# Stepwise replacements in a nanobody against *Escherichia coli* deoxyguanosinetriphosphate triphosphohydrolase

Target, deoxyguanosinetriphosphate triphosphohydrolase from *Escherichia coli* (possibly one domain of it): MFSHPDVEQLELQGYRVISGLLEIYRPLLSLSLSDFTELVEKERVKRFPIESRLFHKLSTRHRLAYVEAVSKLPSDSPEFPLWEYYYRCRLLQDYISGMTDLYAWDEYRRLMAVEQ
Starting nanobody, numbered, like the target, sequentially along the chain: DVQLVESGGGSVQAGGSLRLSCAASGKNLENYTMGWFRQAPGKEREGVAAGRAITGSTYYADSVKGRFTVSLDNAENTVYLQMNSLKPEDTALYYCAAGSILRRLNLRPEDYDYWGQGTQVTVSS

Computed backbone of the complex, before any changes:
């Protein structure tokens, strides 16, 4: 017998995992445009060790999509920082939402253990 | 940081060809826009060609379109400039440069952060 409380419980667990992953990856969103640009170019920046580890976990496919979108923006536009940030948010959203439920659960558990 | 070393310069007769190489070390060149620039004596540095390995995009100065080709080899971490149908006006010190992959492809020297020491190309009539 399946009741709506059981379905609601599973949905709440999925929401917590996804929300937790977004919080763990939030340091990438906190970098300034110039600092994040440096991270994209160098892949590892000594003064941003956490952000470098998180950036390394993003798939090449999602990183390429971000680069292609941002590189088409007019670089001297006053709105460039706004659109770069939008695509940076999309990078994380698309990466996390592309995980299977089991992969997202395993990734969340591994990242919480590292933060001990 | 990126370190860039040019090679392949030399002397050639008008109408000839040369291929310049730029070996990148320290970082993966596919994360950068790679550009070729040149400076003749008494003139300002000018952009020649630029390209990106990750997208395959290229861009050329009008003065070299159809004669010069930029290409990138990720396996060798090297960017090339094939120069055909060379003219005496092409005589210059040629520089390899690397800039942000997040800017539109361009030939503005101020948008490039890393530079090689240059290789001399001399085209005689």
């Amino acid at each position: 017998m399946f009741s709506h409380p059981d379905v609601e419980q599973l949905e709440l667990q999925g929401y917590r995992v996804i929300s937790g992953l977004l919080e763990i990856y939030r340091p990438l969103l906190s970098l300034s445009l110039s600092d994040f640009t440096e991270l994209v170019e160098k892949e590892r920046v000594k003064r941003f060790p956490i952000e470098s580890r998180l950036f390394h976990k993003l798939s090449t496919r999602h990183r390429l999509a971000y680069v292609e979108a941002v590189s088409k923006l007019p670089s001297d536009s006053p709105e460039f920082p706004l659109w770069e940030y939008y695509y940076r948010c999309r990078l994380l959203q698309d990466y996390i939402s592309g995980m299977t439920d089991l992969y997202a659960w395993d990734e969340y558990r591994r990242l919480m253990a590292v933060e001990q | 940081d990126v370190q860039l070393v040019e090679s392949g310069g030399g002397s050639v007769q008008a109408g000839g060809s040369l291929r310049l190489s730029c070996a990148a070390s320290g970082k993966n060149l596919e994360n950068y826009t790679m550009g070729w620039f040149r400076q003749a004596p008494g003139k300002e540095r000018e952009g020649v060609a630029a390209g990106r390995a990750i997208t395959g995009s290229t861009y050329y100065a009008d003065s070299v379109k159809g004669r010069f080709t930029v290409s990138l080899d990720n396996a060798e971490n090297t960017v090339y400039l094939q120069m055909n149908s060379l003219k005496p006006e092409d005589t210059a010190l040629y520089y390899c440069a690397a800039g942000s992959i997040l800017r539109r492809l361009n030939l503005r020297p101020e948008d490039y952060d890393y530079w090689g020491q240059g290789t001399q190309v001399t085209v005689s009539s």

Structures and outcomes alike are computed, not measured: the effect of each replacement is inferred from how a structure prediction model rates the interface.

## Round 1: N31H, R52H, R104W

With N31H, R52H and R104W applied in the first, second and third binding loops (CDR1, CDR2 and CDR3), binding to the target is presumably reduced. The starting nanobody remains the incumbent. Neither design settles into a pose the model trusts, so no contact can be compared and the contacts offer no reason for the result.

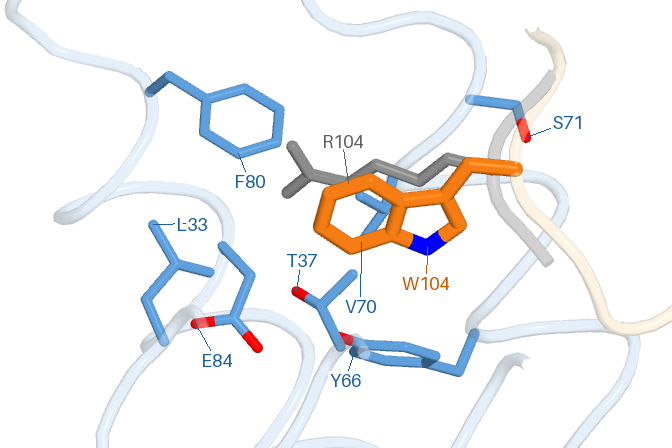
R104W, old side chain gray and new one orange, near target residues T37, Y66, S71 and F80 in blue, with the old binder laid onto the new pose. The close-ups each come from a single predicted structure, whose polar contacts are dashed; the text goes by what most predictions agree on, which may be fewer bonds.

## Round 2: K27E, Y32R

From what the model says, K27E and Y32R, both in CDR1, likely enhance binding, and the pair is carried forward. A trusted pose now appears. E27 rests against the target's K42, while R32 lies along E41 and forms a salt bridge with it. Opposite charges meet at both positions, which probably helps, though the two replacements are not separated.

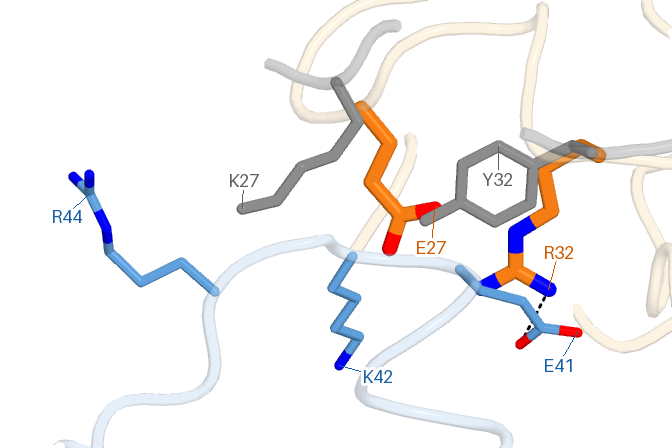
Y32R and K27E near target residues E41, K42 and R44.

## Round 3: E27K, R104K

Here E27K in CDR1, with R104K in CDR3, is predicted to lower binding, and the incumbent stays. K27 keeps only a faint contact with the target's K42. At 104, arginine's hydrogen bond to the backbone of K72 and its own backbone's bond to S75 give way to light touches on S71, L73 and S75. Two positive charges at 27 and K42 may well repel, but the round does not isolate that effect.

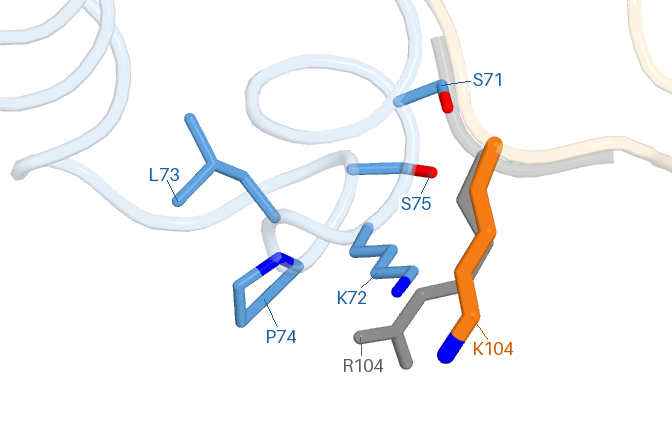
R104K near target residues S71, K72, L73 and S75.

## Round 4: E27L, N31Y

For binding to the target, E27L and N31Y together are predicted to be strongly detrimental, and the incumbent stays. In the incumbent, E27 meets K42, and N31 rests against E41 and E43 with a hydrogen bond to E43. With both CDR1 residues replaced, the model no longer offers a reliable pose. Leucine cannot answer the charge of K42, a plausible part of the loss; tyrosine's share is unknown.

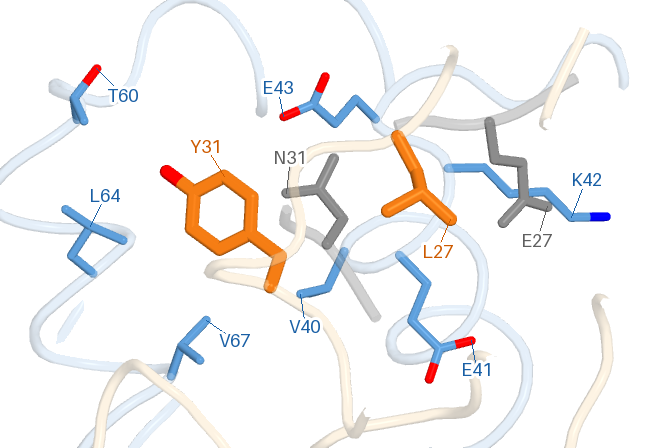
N31Y and E27L near target residues E41, K42, E43 and L64.

## Round 5: N31D, R108N

With N31D in CDR1 and R108N in CDR3, binding to the target is presumably much reduced, so the incumbent stays. It has N31 hydrogen-bonded to the target's E43 and R108 in a salt bridge with D76; the variant has no dependable pose. Aspartate would bring a negative charge towards E41 and E43, and asparagine cannot form the salt bridge. Either change could contribute.

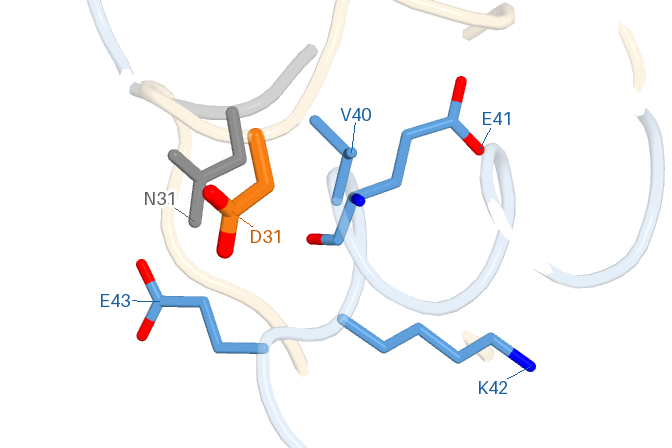
N31D, laid onto the earlier design's pose, near target residues E41, K42 and E43.

## Round 6: S100N, Y114N

From what the model says, S100N and Y114N, both in CDR3, likely enhance binding, and they become part of the incumbent. The contacts are mixed. S100 had a hydrogen bond to the target's E41, whereas N100 only grazes T37 and E41. Residue 114 has no steady target contact before or after. Elsewhere, I101 now rests against E41 and R103 bonds to the backbone of S75, while N31 loses its contact with E43. The gain may come from this resettling of the loop, but the contacts do not prove it.

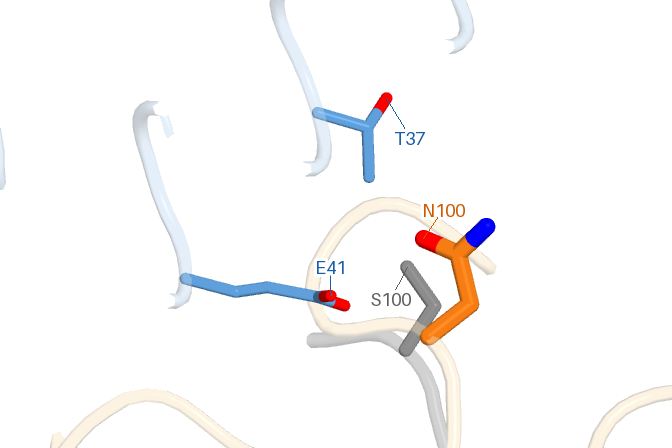
S100N near target residues T37 and E41.

## Round 7: I54M, R103H

Here I54M in CDR2, with R103H in CDR3, is predicted to raise binding, and both are carried forward. I54 touches only the target's L64; M54 reaches L64 and V67. H103 gives up arginine's hydrogen bond to the backbone of S75 but rests against S75 and F80. I101 also gains V40, while L102 loses V67 and R104 loses its backbone bond to S75. Methionine's flexible, nonpolar chain suits this greasy patch, a likely contribution that the round cannot separate from histidine's.

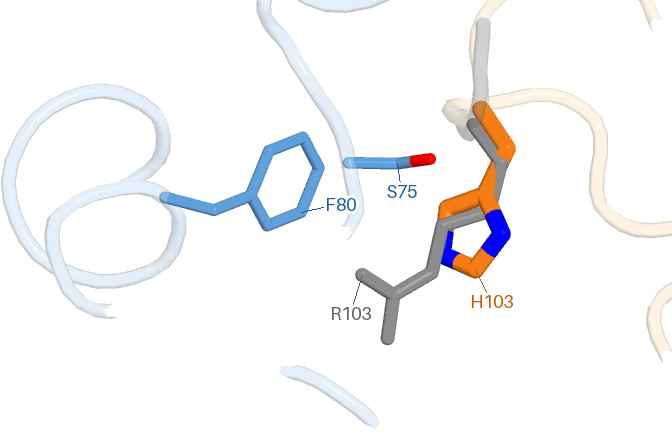
R103H near target residues S75 and F80.

## Round 8: M34F, I101V, R104K

For binding to the target, M34F in CDR1 with I101V and R104K in CDR3 is predicted to be beneficial, and all three join the incumbent. F34, like M34, has no steady target contact. V101 keeps V40, E41 and its backbone hydrogen bond to E41, but gives up V67, which T55 and L102 now cover. K104 replaces arginine's hydrogen bonds at S71 and K72 with light contacts, and E27 now sits near the like charge of E41. The smaller valine may leave room around V67, though no single replacement can be credited.

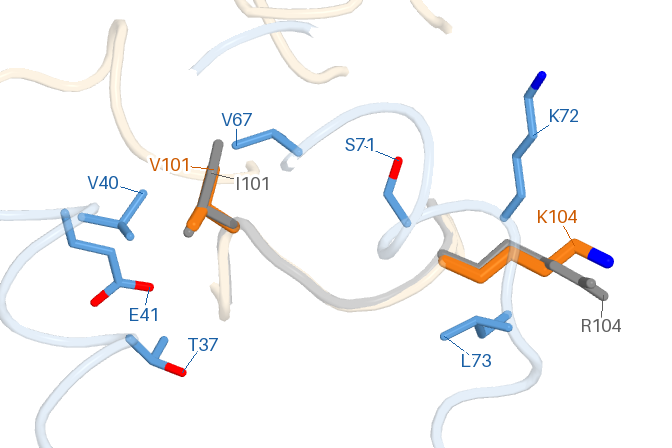
I101V and R104K near target residues V40, E41, V67, S71 and K72.

## Round 9: R32N, R52T, K104Q

With R32N, R52T and K104Q applied, one in each binding loop, binding to the target is presumably much reduced, and the incumbent stays. There, R32 holds E41 in a salt bridge, R52 hydrogen-bonds to S71, and K104 lightly touches S71 through S75. The variant has no reliable pose. Three positive charges disappear at once; losing the one opposite E41 is a likely factor, but not an isolated one.

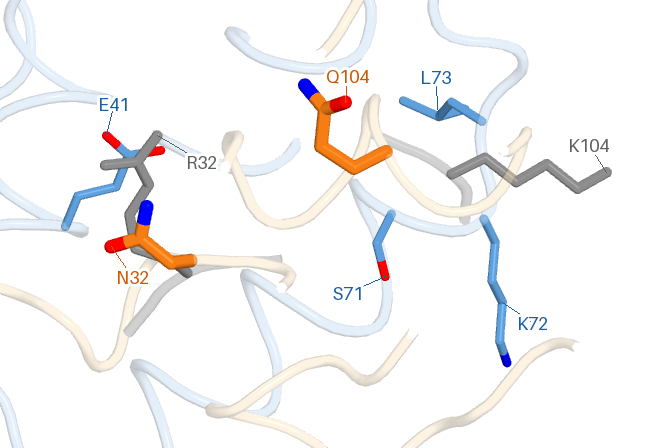
K104Q and R32N, laid onto the earlier design's pose, near target residues E41, S71, K72 and L73.

## Round 10: M54I, H103R

From what the model says, M54I in CDR2 and H103R in CDR3 likely diminish binding by a large margin. The incumbent stays. I54 keeps V67 but loses L64. R103 regains a hydrogen bond to the backbone of S75 and still touches F80. Meanwhile N31 loses its bond to the backbone of E41, and T55 leaves V67. Isoleucine's shorter reach may weaken the nonpolar contact, but arginine's part remains open.

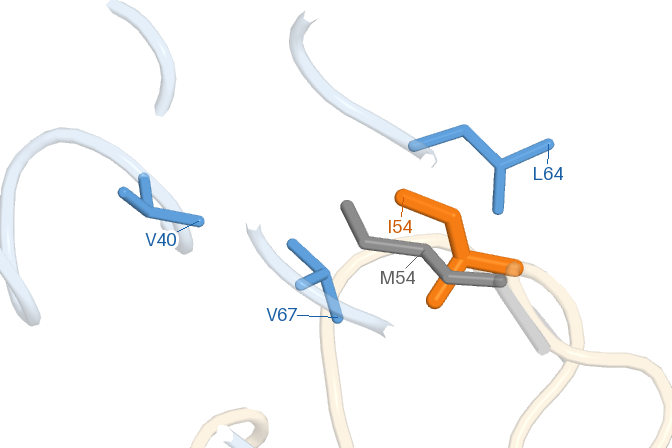
M54I near target residues V40, L64 and V67.

## Round 11: E27I, R32S, K104Y

Here E27I and R32S in CDR1, with K104Y in CDR3, are predicted to lower binding greatly, and the incumbent stays. I27 and S32 have no steady target contact, so the links to K42 and E41 are gone. Y104 does rest against K72, yet V101 loses V40 and H103 loses F80. The new aromatic contact probably cannot make up for the missing charge pairs.

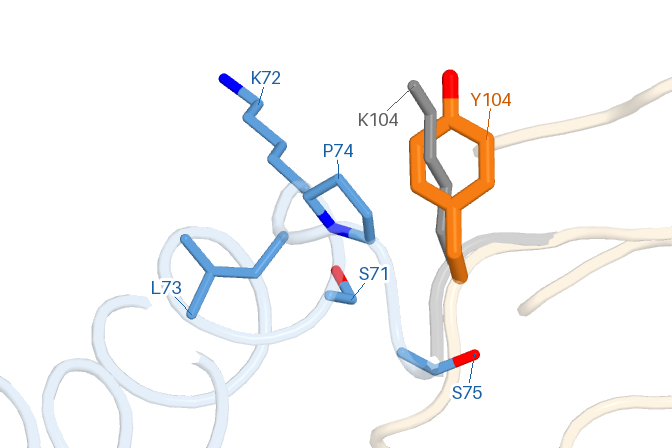
K104Y near target residues S71, K72, L73 and S75.

## Round 12: T55R, L102T

For binding to the target, T55R in CDR2 and L102T in CDR3 are predicted to be strongly detrimental together, and the incumbent stays. Before the change, T55 rests against V67 and E68, while L102 fills a nonpolar setting of T37, Y66, V67 and V70. Afterwards the pose is unreliable. Threonine is smaller and more polar than leucine, a likely handicap at 102; the effect of arginine at 55 is not isolated.

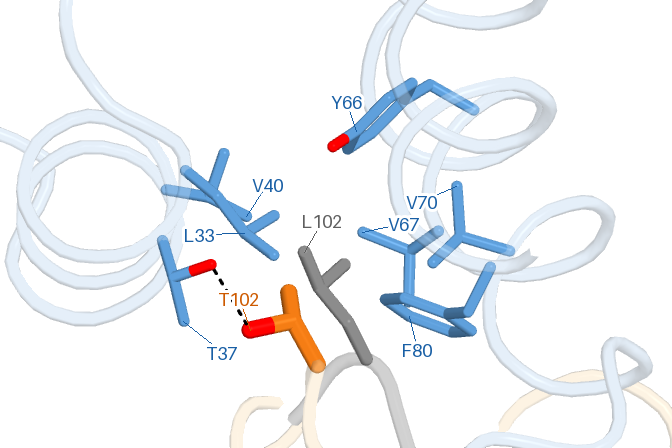
L102T near target residues T37, Y66, V67 and V70.

## Round 13: E27K, H103R

With E27K in CDR1 and H103R in CDR3, binding to the target is presumably reduced, and the incumbent stays. K27 only brushes K42, and R103 exchanges contact with S75 and F80 for a hydrogen bond to the backbone of S75. The backbone of K104 gains a bond to S75, but T55 loses V67 and V101 loses V40. As in round 3, like charges at 27 and K42 are a plausible cost, again tested alongside another replacement.

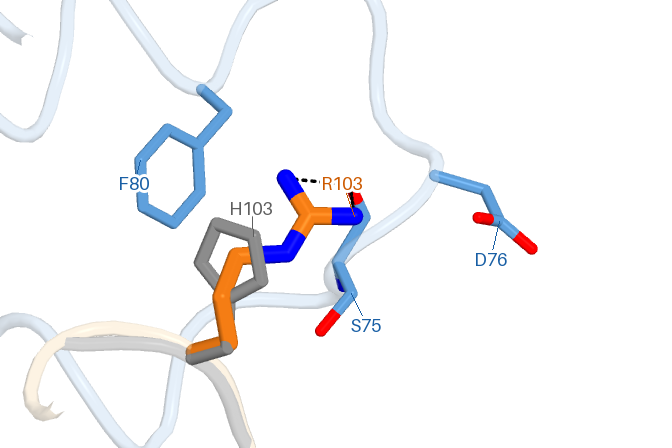
H103R near target residues S75, D76 and F80.

## Round 14: R52Y, N100R

From what the model says, R52Y in CDR2 and N100R in CDR3 likely diminish binding by a large margin, so the incumbent stays. Y52 rests against V67 but loses arginine's hydrogen bond to S71. R100 gains a salt bridge with E41, and M54 loses L64. Since R32 already pairs with E41 in the incumbent, a second arginine there may add little.

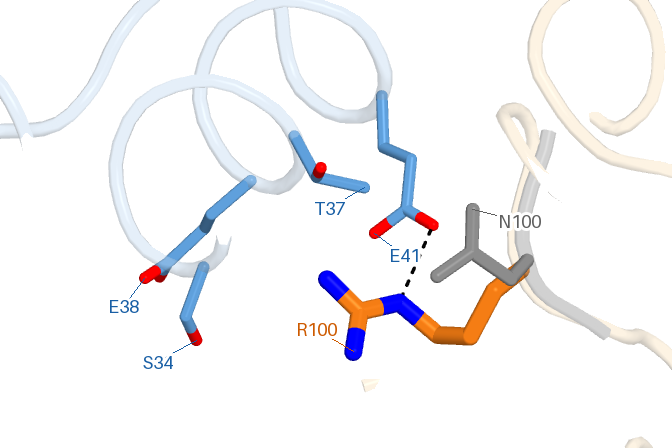
N100R near target residues T37, E38 and E41.

## Round 15: E27K, K104R, R108D

Here E27K in CDR1, with K104R and R108D in CDR3, is predicted to lower binding greatly. The incumbent stays. It has E27 against K42, with K104 and R108 making only light contacts around S75. The variant has no trustworthy pose. Lysine facing K42 is again a likely burden, but the other two replacements may matter as much.

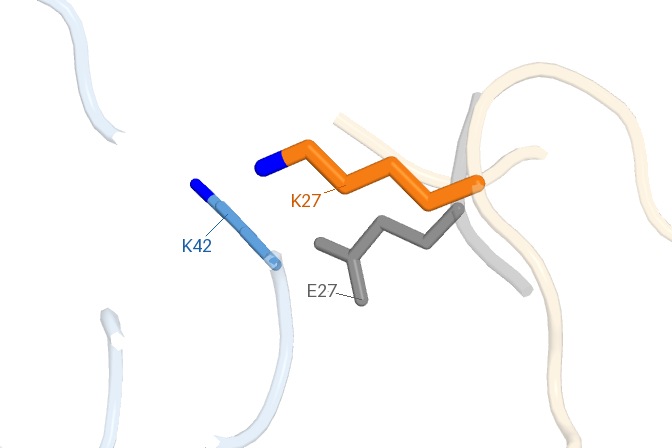
E27K, laid onto the earlier design's pose, near target residue K42.

## Round 16: R52F, L102Y, R108Y

For binding to the target, R52F in CDR2 with L102Y and R108Y in CDR3 is predicted to be strongly detrimental, and the incumbent stays. The interface loses its reliable pose, and with it R52's hydrogen bond to S71 and L102's nonpolar contacts. Phenylalanine cannot replace that bond through its side chain, and tyrosine may be too bulky for leucine's place. Neither effect is isolated.

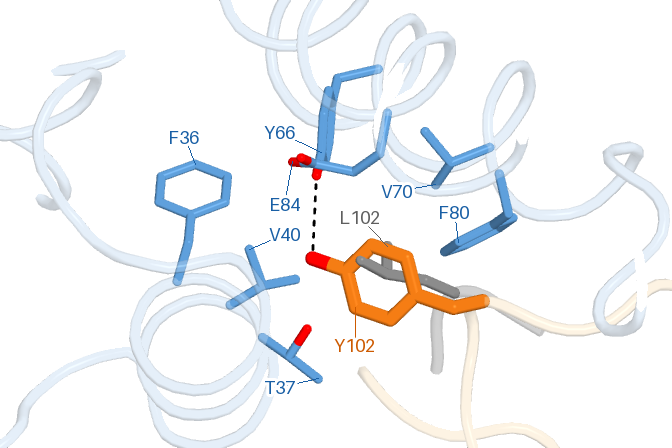
L102Y near target residues T37, Y66, V70 and F80.

## Round 17: R32Q, L102P

With R32Q in CDR1 and L102P in CDR3, binding to the target is presumably much reduced, and the incumbent stays. R32's salt bridge with E41 and L102's contacts with T37, Y66, V67 and V70 no longer belong to a dependable pose. Glutamine is polar but uncharged, so it cannot restore the salt bridge, a likely reason for some of the loss.

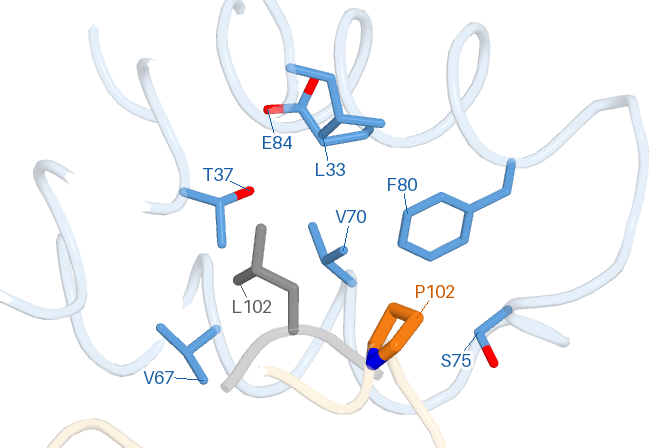
L102P, laid onto the earlier design's pose, near target residues T37, V67, V70 and F80.

## Round 18: R32Q, R52Y, G99D

From what the model says, R32Q, R52Y and G99D, one in each binding loop, likely diminish binding by a large margin. The incumbent had R32 paired with E41, R52 bonded to S71, and G99 lightly touching E41; the variant has no reliable pose. Aspartate at 99 would place a negative charge near E41, a plausible added penalty.

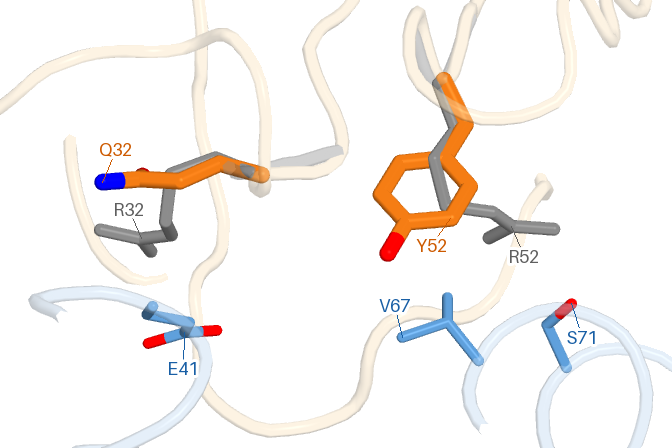
R52Y and R32Q, laid onto the earlier design's pose, near target residues E41, V67 and S71.

## The final design

The best design overall is the one from round 8, predicted to be far better than the start and to have a confident interface.

Final nanobody: DVQLVESGGGSVQAGGSLRLSCAASGENLENRTFGWFRQAPGKEREGVAAGRAMTGSTYYADSVKGRFTVSLDNAENTVYLQMNSLKPEDTALYYCAAGNVLHKLNLRPEDYDNWGQGTQVTVSS

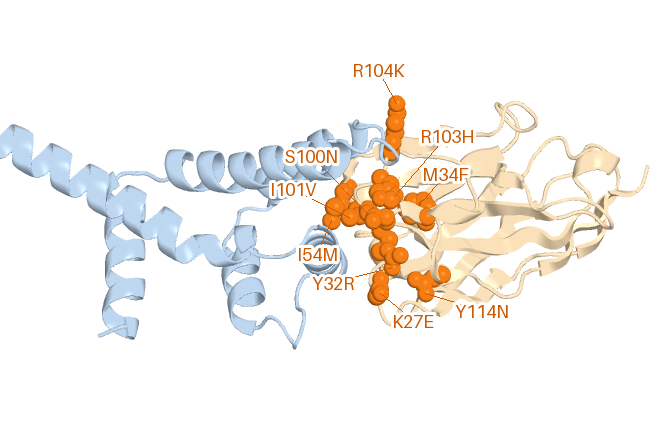
The whole final complex, target pale blue and binder pale orange, with side chains that differ from the start as orange spheres.

## What this target wants from a binder

The predictions favor a charged rim around a nonpolar center. In CDR1, position 32 wants a positive side chain for the target's E41: asparagine, serine and glutamine all appear in far worse rounds. Position 27 favors glutamate beside K42, despite nearby E41; lysine, leucine and isoleucine all fare worse. N31 bonds to E43 and the backbone of E41, and no tested substitute improves on it. These substitutes always came with other replacements, so their separate costs are uncertain.

In the center, L102 meets T37, Y66, V67 and V70. A medium-sized nonpolar side chain seems best there, as threonine, tyrosine and proline all accompany large losses. M54, T55 and V101 complete the patch around V40, L64 and V67. R52 should probably keep its polar link to S71.

Around S75 and F80 the lesson is less settled. H103 is favored over arginine only in paired replacements, and K104 appears in both a worse and a better round. The safest course is to avoid unmatched negative charge near E41 and E43, positive charge facing K42, and polar or bulky substitutes for L102. A new contact, even a salt bridge, is no guarantee of a better predicted interface.